# Redesigning a minibinder against an Rsd/AlgQ anti-sigma factor

A phenylalanine juts from a helix of this target, an Rsd/AlgQ family anti-sigma factor from Gammaproteobacteria. Its ring lies in a largely nonpolar patch bordered by acidic side chains, and a 66-residue minibinder is modelled across it. All structures and binding outcomes here are computed predictions, with no experiment behind them.

Target sequence: MKNGKLNAAQQWQNVDSLLRRWLAERQQLLSLFCSLSSAATETPPRTSAQPKIDRFCEILVDYVSAGHFEVYCELLDEGARRGARGSHEAAALYQQIVPTTAVALDFNDRYLRRAGCTNFAADLSELGQVLASRFDWEDELVRLLHLGSRAVA

Starting binder: RLVRIIRRFIERFGPDDEELQRIFDRMAAAAAANGGQLSPDEQRFYRRRFLREYLASAEEEARRRR

Modelled complex:
Amino acid sequence: MKNGKLNAAQQWQNVDSLLRRWLAERQQLLSLFCSLSSAATETPPRTSAQPKIDRFCEILVDYVSAGHFEVYCELLDEGARRGARGSHEAAALYQQIVPTTAVALDFNDRYLRRAGCTNFAADLSELGQVLASRFDWEDELVRLLHLGSRAVA
Amino acid sequence: RLVRIIRRFIERFGPDDEELQRIFDRMAAAAAANGGQLSPDEQRFYRRRFLREYLASAEEEARRRR
């Protein structure tokens, strides 16, 4: 039984629920990355690996798009409504994240439905390094705008 | 669902870009043809198409501001 009015704690919980779902997708992406990275000692990848590469590429796009279209918007809105310090820091973090999306999309274009590429292991390793940086910037954005908005930890 | 999410995104973060609007209109028309929903393949197609144009548009907008 709910009235139609949301207080600050409820708004925070709604964003927290979104973050939990989104970070679960990140864990799924990382699980597939590790599986592919282990198998990529065989270069080029076998054609039997293509369904897993395709699934990785699909989750990759789902994750990065959810970031831009849902998560970053909600975090910035939450920070602005609560007067969080570091609005310039948040903008800088967002600008660092943006070019990593292009790397993910380029990887997706190169490997989705494309068997037999000879650079897969190297490109996967480079993507992994780029994603690690992106995740660090995303984690800092969350700390700054969501966790910093909660006065009590 | 995706249509509503992307419309909100354009309103908050989207640069003024006719190609972004054109892609949005195509996605909305496709969703309307399917009772307001896109298939999973259509959703991924439009997500990729939209992200690519957004990145290009955001880079161009930053250049024009400086």

The phenylalanine is target Phe69. Binder helix 1 meets it with Ile5, Ile6 and Phe9, and helix 3 with Phe50 and Leu51. Around them, binder arginines pair with target carboxylates. Each variant is made from, and compared with, the best design so far, called the incumbent.

## Phe69 and its acidic border

p.Ile5Asn may leave the binder about as potent as the incumbent. Ile5 rests against target Phe69 and Glu70, whereas asparagine only brushes them. Binder Arg47 gains a salt bridge to Glu70, while Leu51 loses target Leu105. The isoleucine appears dispensable, but the starting design stays.

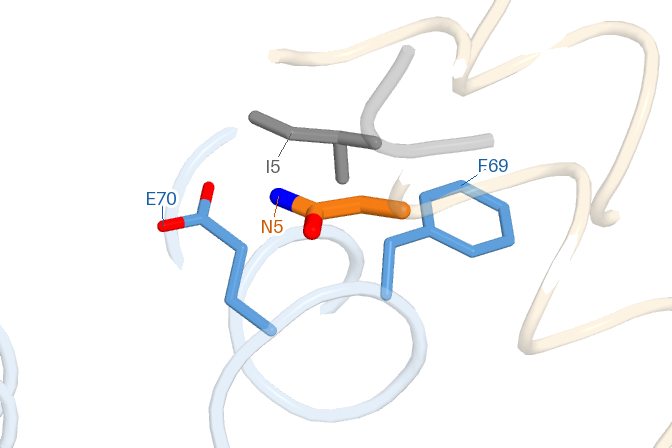
p.Ile5Asn beside target Phe69 and Glu70, with the old side chain gray, the new one orange and target residues blue. These views use one predicted model apiece and draw its polar contacts as dashes; the text goes by what most predictions agree on, which may be fewer bonds.

If the binder undergoes p.Arg47Ala/p.Arg48Lys, its complex is predicted to form more readily. Position 47, in helix 3, gives up a salt bridge to target Asp62 and contact with Ser65, and its new methyl group meets Phe69. Lys48 keeps the arginine's contact with target Val61, adding a hydrogen bond to Asn108 and a salt bridge to Asp109. Either replacement could be responsible, and both enter the incumbent.

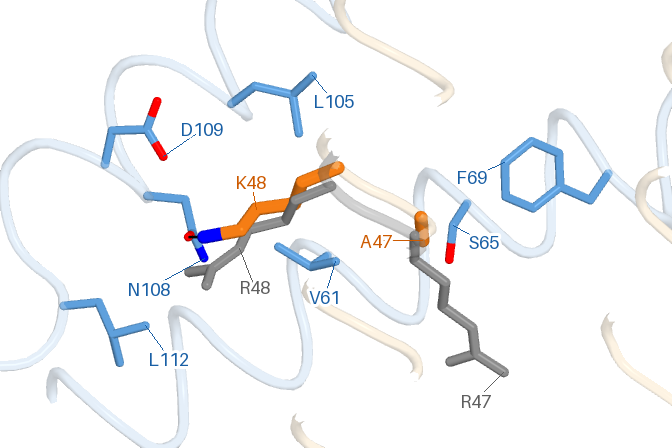
p.Arg47Ala/p.Arg48Lys with target Val61, Ser65, Phe69, Asn108 and Asp109.

The binder is altered by p.Leu2Trp/p.Ile6Val/p.Arg52Met, and its modelled grip loosens. In helix 1, Trp2 makes fuller contact with target Phe69, and Val6 still reaches the ring. In helix 3, Met52 forfeits the arginine's salt bridges to target Asp106 and Asp109 and its hydrogen bond to the Leu105 backbone. That loss is the likeliest cause, though it is not isolated. The variant is dropped.

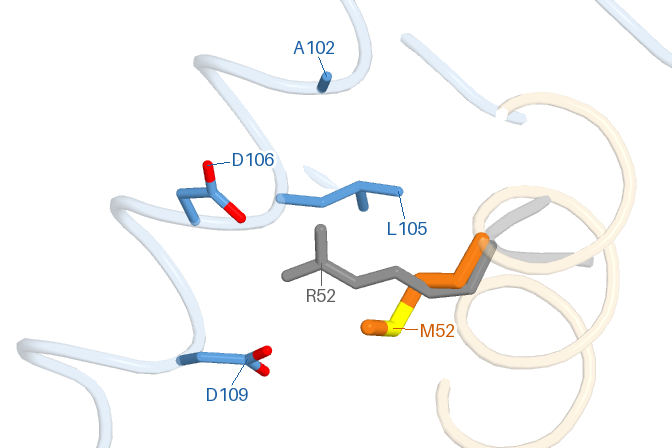
p.Arg52Met facing target Leu105, Asp106 and Asp109.

For p.Lys48Trp, the predicted call is worse. Tryptophan lies against target Leu105 and hydrogen-bonds to Asp109, but loses the lysine's salt bridge and its contacts with Val61 and Asn108. A flexible cation seems to suit this acidic edge better than a bulky neutral ring, so Lys48 stays.

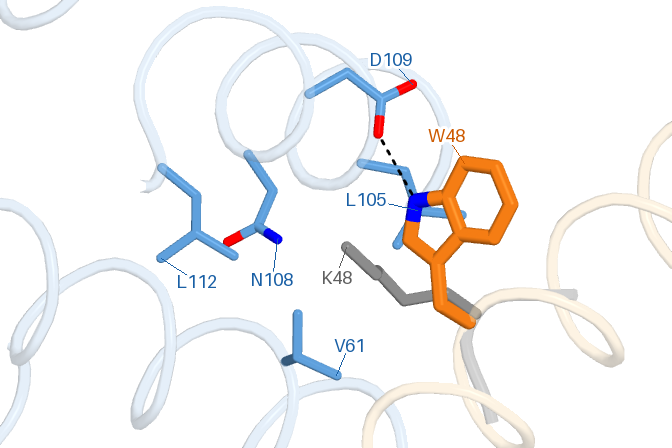
p.Lys48Trp among target Val61, Leu105, Asn108 and Asp109.

## The nonpolar centre

Applied to this binder, p.Ala47His is predicted to be roughly neutral. Histidine keeps the contact with target Phe69 and adds Ser65. There is apparently room for a ring, but no clear reward, and Ala47 remains.

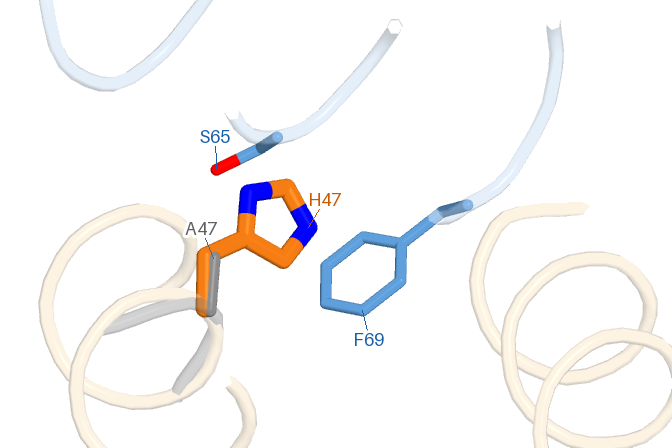
p.Ala47His next to target Ser65 and Phe69.

One would expect the p.Ile5Val/p.Phe13Pro/p.Leu51Gln variant to bind far more weakly than the incumbent. It cannot be placed reliably on the target, so its contacts are unknown. Previously, Ile5 met target Phe69 and Glu70, Phe13 covered Cys73, Leu76 and Tyr94, and Leu51 sat among Ser65, His68, Phe69 and Leu105. Proline may disrupt helix 1, and glutamine may bury a polar amide, but their effects cannot be separated. None of these replacements is kept.

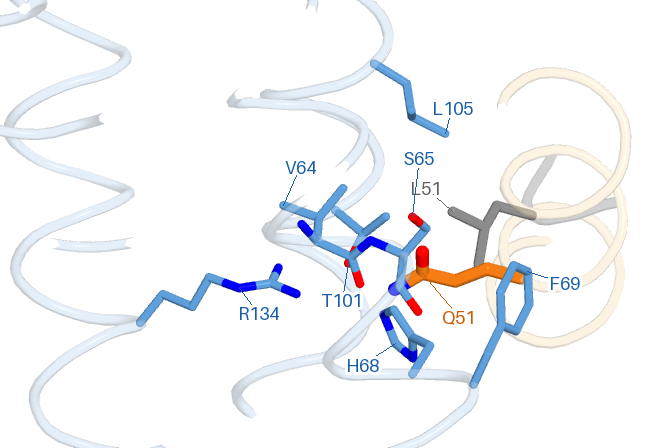
p.Leu51Gln, laid onto the earlier design's pose, near target Ser65, His68, Phe69 and Leu105.

p.Ile5Thr may leave potency essentially unchanged. Threonine, branched like isoleucine, preserves the contacts with target Phe69 and Glu70. This spot between a ring and a carboxylate seems to tolerate polarity, and the incumbent stands.

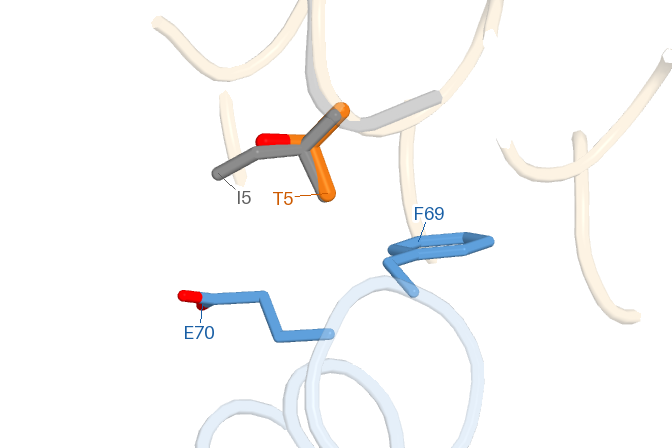
p.Ile5Thr against target Phe69 and Glu70.

## Around target Glu58 and Asp62

With p.Ile5Met/p.Arg12Phe/p.Arg44His, the complex is expected to form less readily. Met5 adds target Ala66 to the isoleucine's contacts. Phe12, in helix 1, still touches target Cys73 and Leu76 but cannot form a salt bridge with Asp77. His44, in helix 3, reaches target Leu112 but loses the salt bridge to Asp62 and a hydrogen bond to the Glu58 backbone. Blame cannot be assigned from this variant alone, and it is discarded.

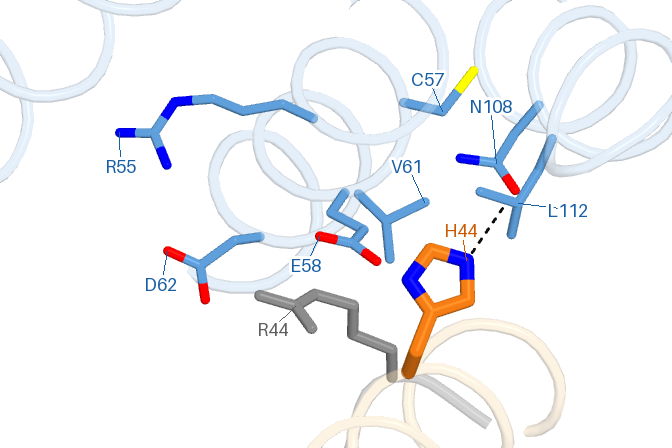
p.Arg44His, from the combined variant, near target Glu58, Val61, Asp62 and Leu112.

The binder is altered by p.Arg44His alone, and its predicted grip slackens. Histidine retains contact with target Glu58 and Val61 and gains Leu112 and a hydrogen bond to Asn108, yet the Asp62 salt bridge is again missing. Being shorter and mostly uncharged, it is probably a poor partner for that carboxylate. This replacement could account for the preceding result, and Arg44 is retained.

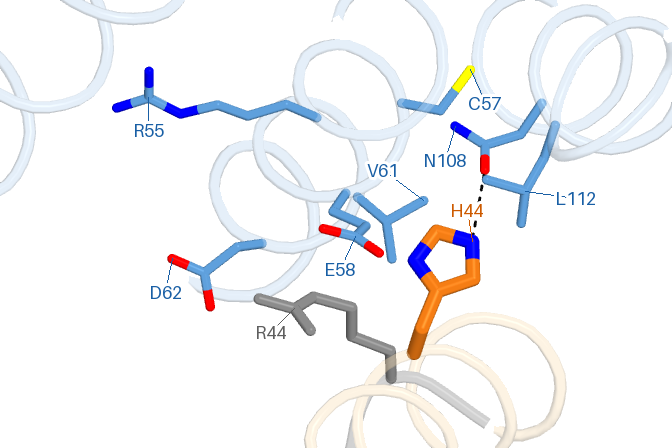
p.Arg44His alone, with target Glu58, Val61, Asp62 and Asn108.

## From target Tyr94 back to Phe69 and Cys73

For p.Ala58Val, the computed call is better. Binder Ala58, far along helix 3, has no stable partner, whereas valine reaches target Tyr94. Binder Leu55 also gains target His68, and Glu59 gains Val98. The added nonpolar contact plausibly outweighs the loss of the Tyr54 hydrogen bond to target Tyr94 and the Arg8 salt bridge to target Glu74. Val58 is carried forward.

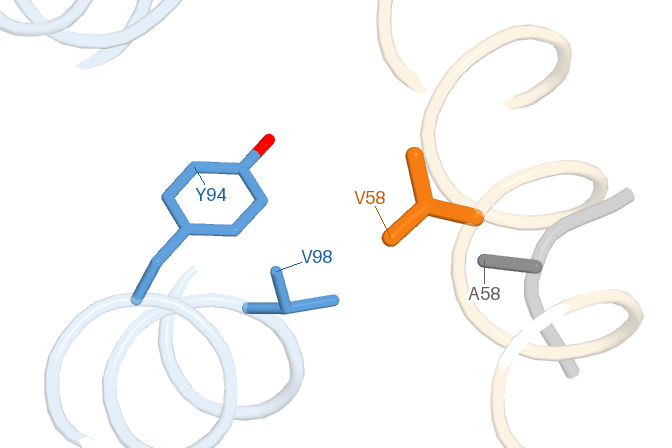
p.Ala58Val near target Tyr94 and Val98.

In this binder, p.Phe50Leu is predicted to benefit binding. Both side chains touch target Phe69, so the visible differences lie elsewhere. Binder Phe9 gains target His68, Phe13 gains Leu76, and Arg8 recovers Glu74 as Arg12 loses it. The recent Leu55 and Glu59 contacts fade. The smaller leucine may let helix 1 settle more snugly, and it joins the incumbent.

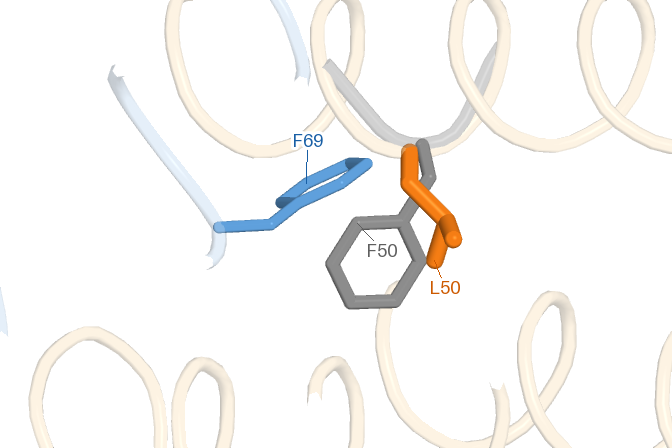
p.Phe50Leu against target Phe69.

One would expect the p.Arg1Ser/p.Leu2Met/p.Arg12Met variant to bind more tightly. Positions 1 and 2 make no lasting target contact before or after. Met12 keeps target Cys73 but gives up Leu76 and the salt bridge to Asp77. The contacts do not explain the gain, and all three replacements are adopted together.

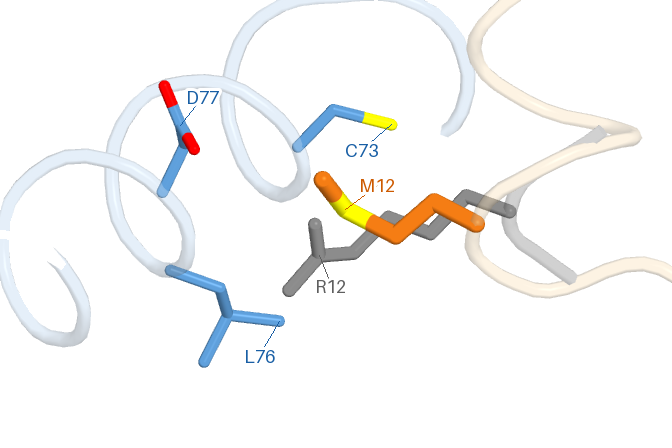
p.Arg12Met with target Cys73, Leu76 and Asp77.

p.Ala47Val may render the binder far less potent. Alanine now only grazes target Ser65 and Phe69, and valine similarly grazes Val61 and Ser65. Farther off, binder Met12, Phe13 and Leu55 lose target Cys73, Tyr94 and Val98, respectively, though Leu51 gains Thr101. Since histidine was tolerated earlier, size alone is an unlikely cause. Branching next to the backbone may strain the helix or shift its seating. Alanine stays.

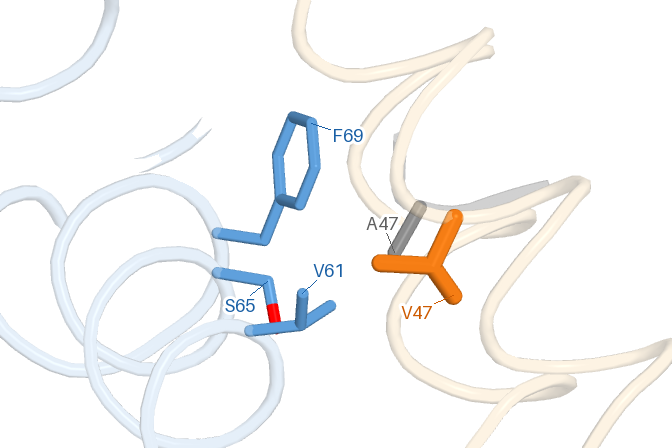
p.Ala47Val near target Val61, Ser65 and Phe69.

## The edges of the interface

If the binder undergoes p.Asp41Glu, its complex is predicted to form about as readily. The longer side chain, early in helix 3, reaches a salt bridge with target Arg113 but remains near the like-charged Glu58. A solvent-exposed ion pair may be worth little here, and Asp41 is kept.

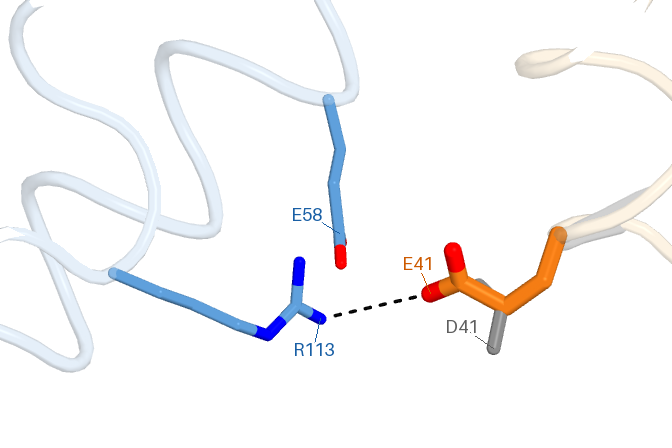
p.Asp41Glu with target Glu58 and Arg113.

The binder is altered by p.Ile5Ala/p.Met27Leu, and its modelled grip stays much the same. Ala5 only skims target Phe69 and Glu70, and binder Leu51 loses target Leu105. Position 27, in helix 2, has no consistent target contact either way. Position 5 again looks permissive, and the incumbent is unchanged.

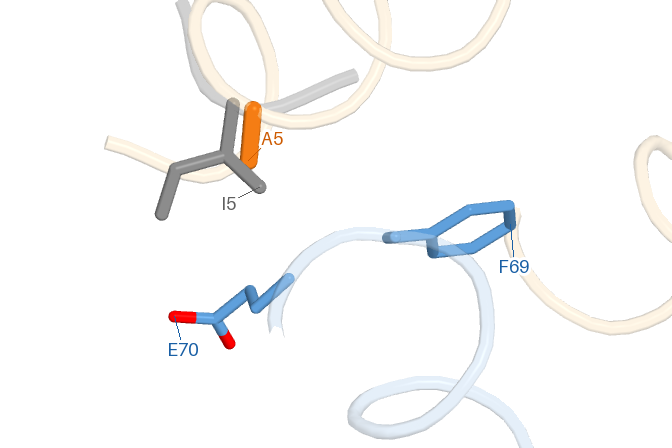
p.Ile5Ala beside target Phe69 and Glu70.

For p.Arg44Tyr, the predicted call is much worse. Tyrosine keeps the contacts with target Glu58 and Val61 but loses the Asp62 salt bridge. Even relief from like-charge approaches, binder Arg44 to target Arg55 and binder Asp41 to target Glu58, does not compensate. As with histidine, the missing positive charge is the probable cause, and arginine remains.

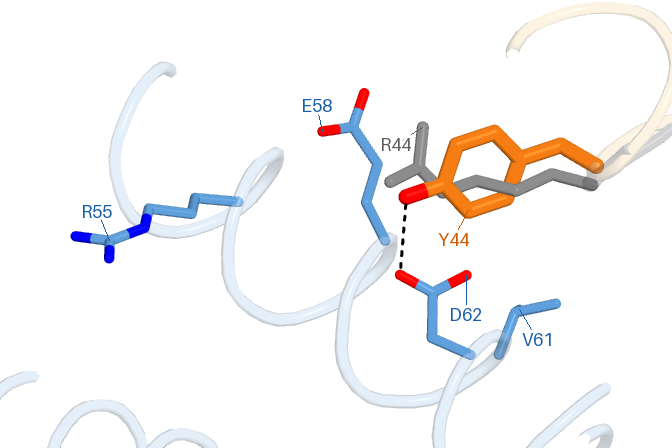
p.Arg44Tyr among target Arg55, Glu58, Val61 and Asp62.

Applied together, p.Ile6Val/p.Gln37Ser/p.Glu53Gln/p.Tyr54Phe are predicted to improve binding. Val6 maintains contact with target Phe69, which binder Ala47 also regains. Loop position 37 and helix 3 position 53 have no regular target partner in either form. Phe54 trades the tyrosine's hydrogen bond to target Tyr94 for light contact with His68, Tyr94 and Val98. Removing the Glu53 charge might help near an acidic surface, but the contacts single out no cause. All four are kept.

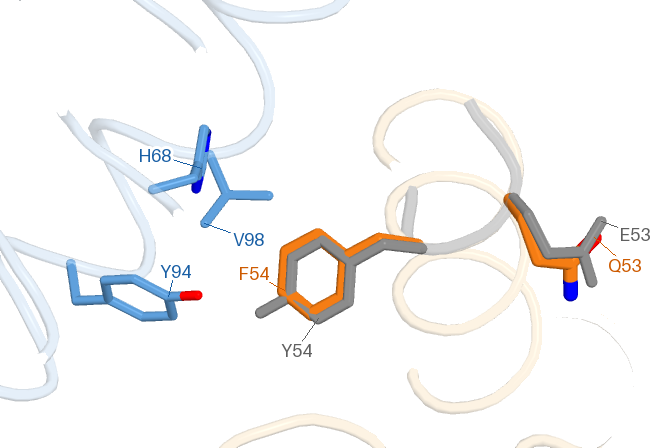
p.Glu53Gln/p.Tyr54Phe with target His68, Tyr94 and Val98.

## The whole interface

This last incumbent is the best design overall. It is predicted to bind far better than the starting binder, through a confidently modelled interface.

Final binder: SMVRIVRRFIEMFGPDDEELQRIFDRMAAAAAANGGSLSPDEQRFYAKRLLRQFLASVEEEARRRR

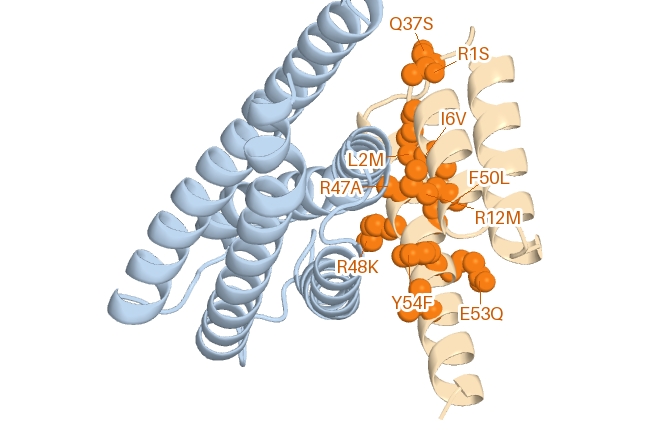
The final complex, with the target pale blue, the binder pale orange and side chains that differ from the start as orange spheres.

The predictions favor a nonpolar centre. Binder Val6, Phe9, Leu50 and Leu51 surround target Phe69, with leucine preferred to phenylalanine at position 50. Met12 and Phe13 cover target Cys73, while Leu55 and Val58 extend the patch to target Val98. Binder position 5 accepts varied side chains, and position 47 accepts alanine or histidine.

At the rim, they favor long, positively charged binder side chains: Arg44 for target Asp62, Lys48 for Asp109 and, on less direct evidence, Arg52 for Asp106 and Asp109. Arg8 pairs with target Glu74 and Asp77 but is never varied. Not every salt bridge is needed, since those from binder positions 12 and 47 disappear in improved variants.

The predictions argue against rings in place of binder Arg44 or Lys48, against valine at position 47, and against combining proline at position 13 with a polar side chain at position 51.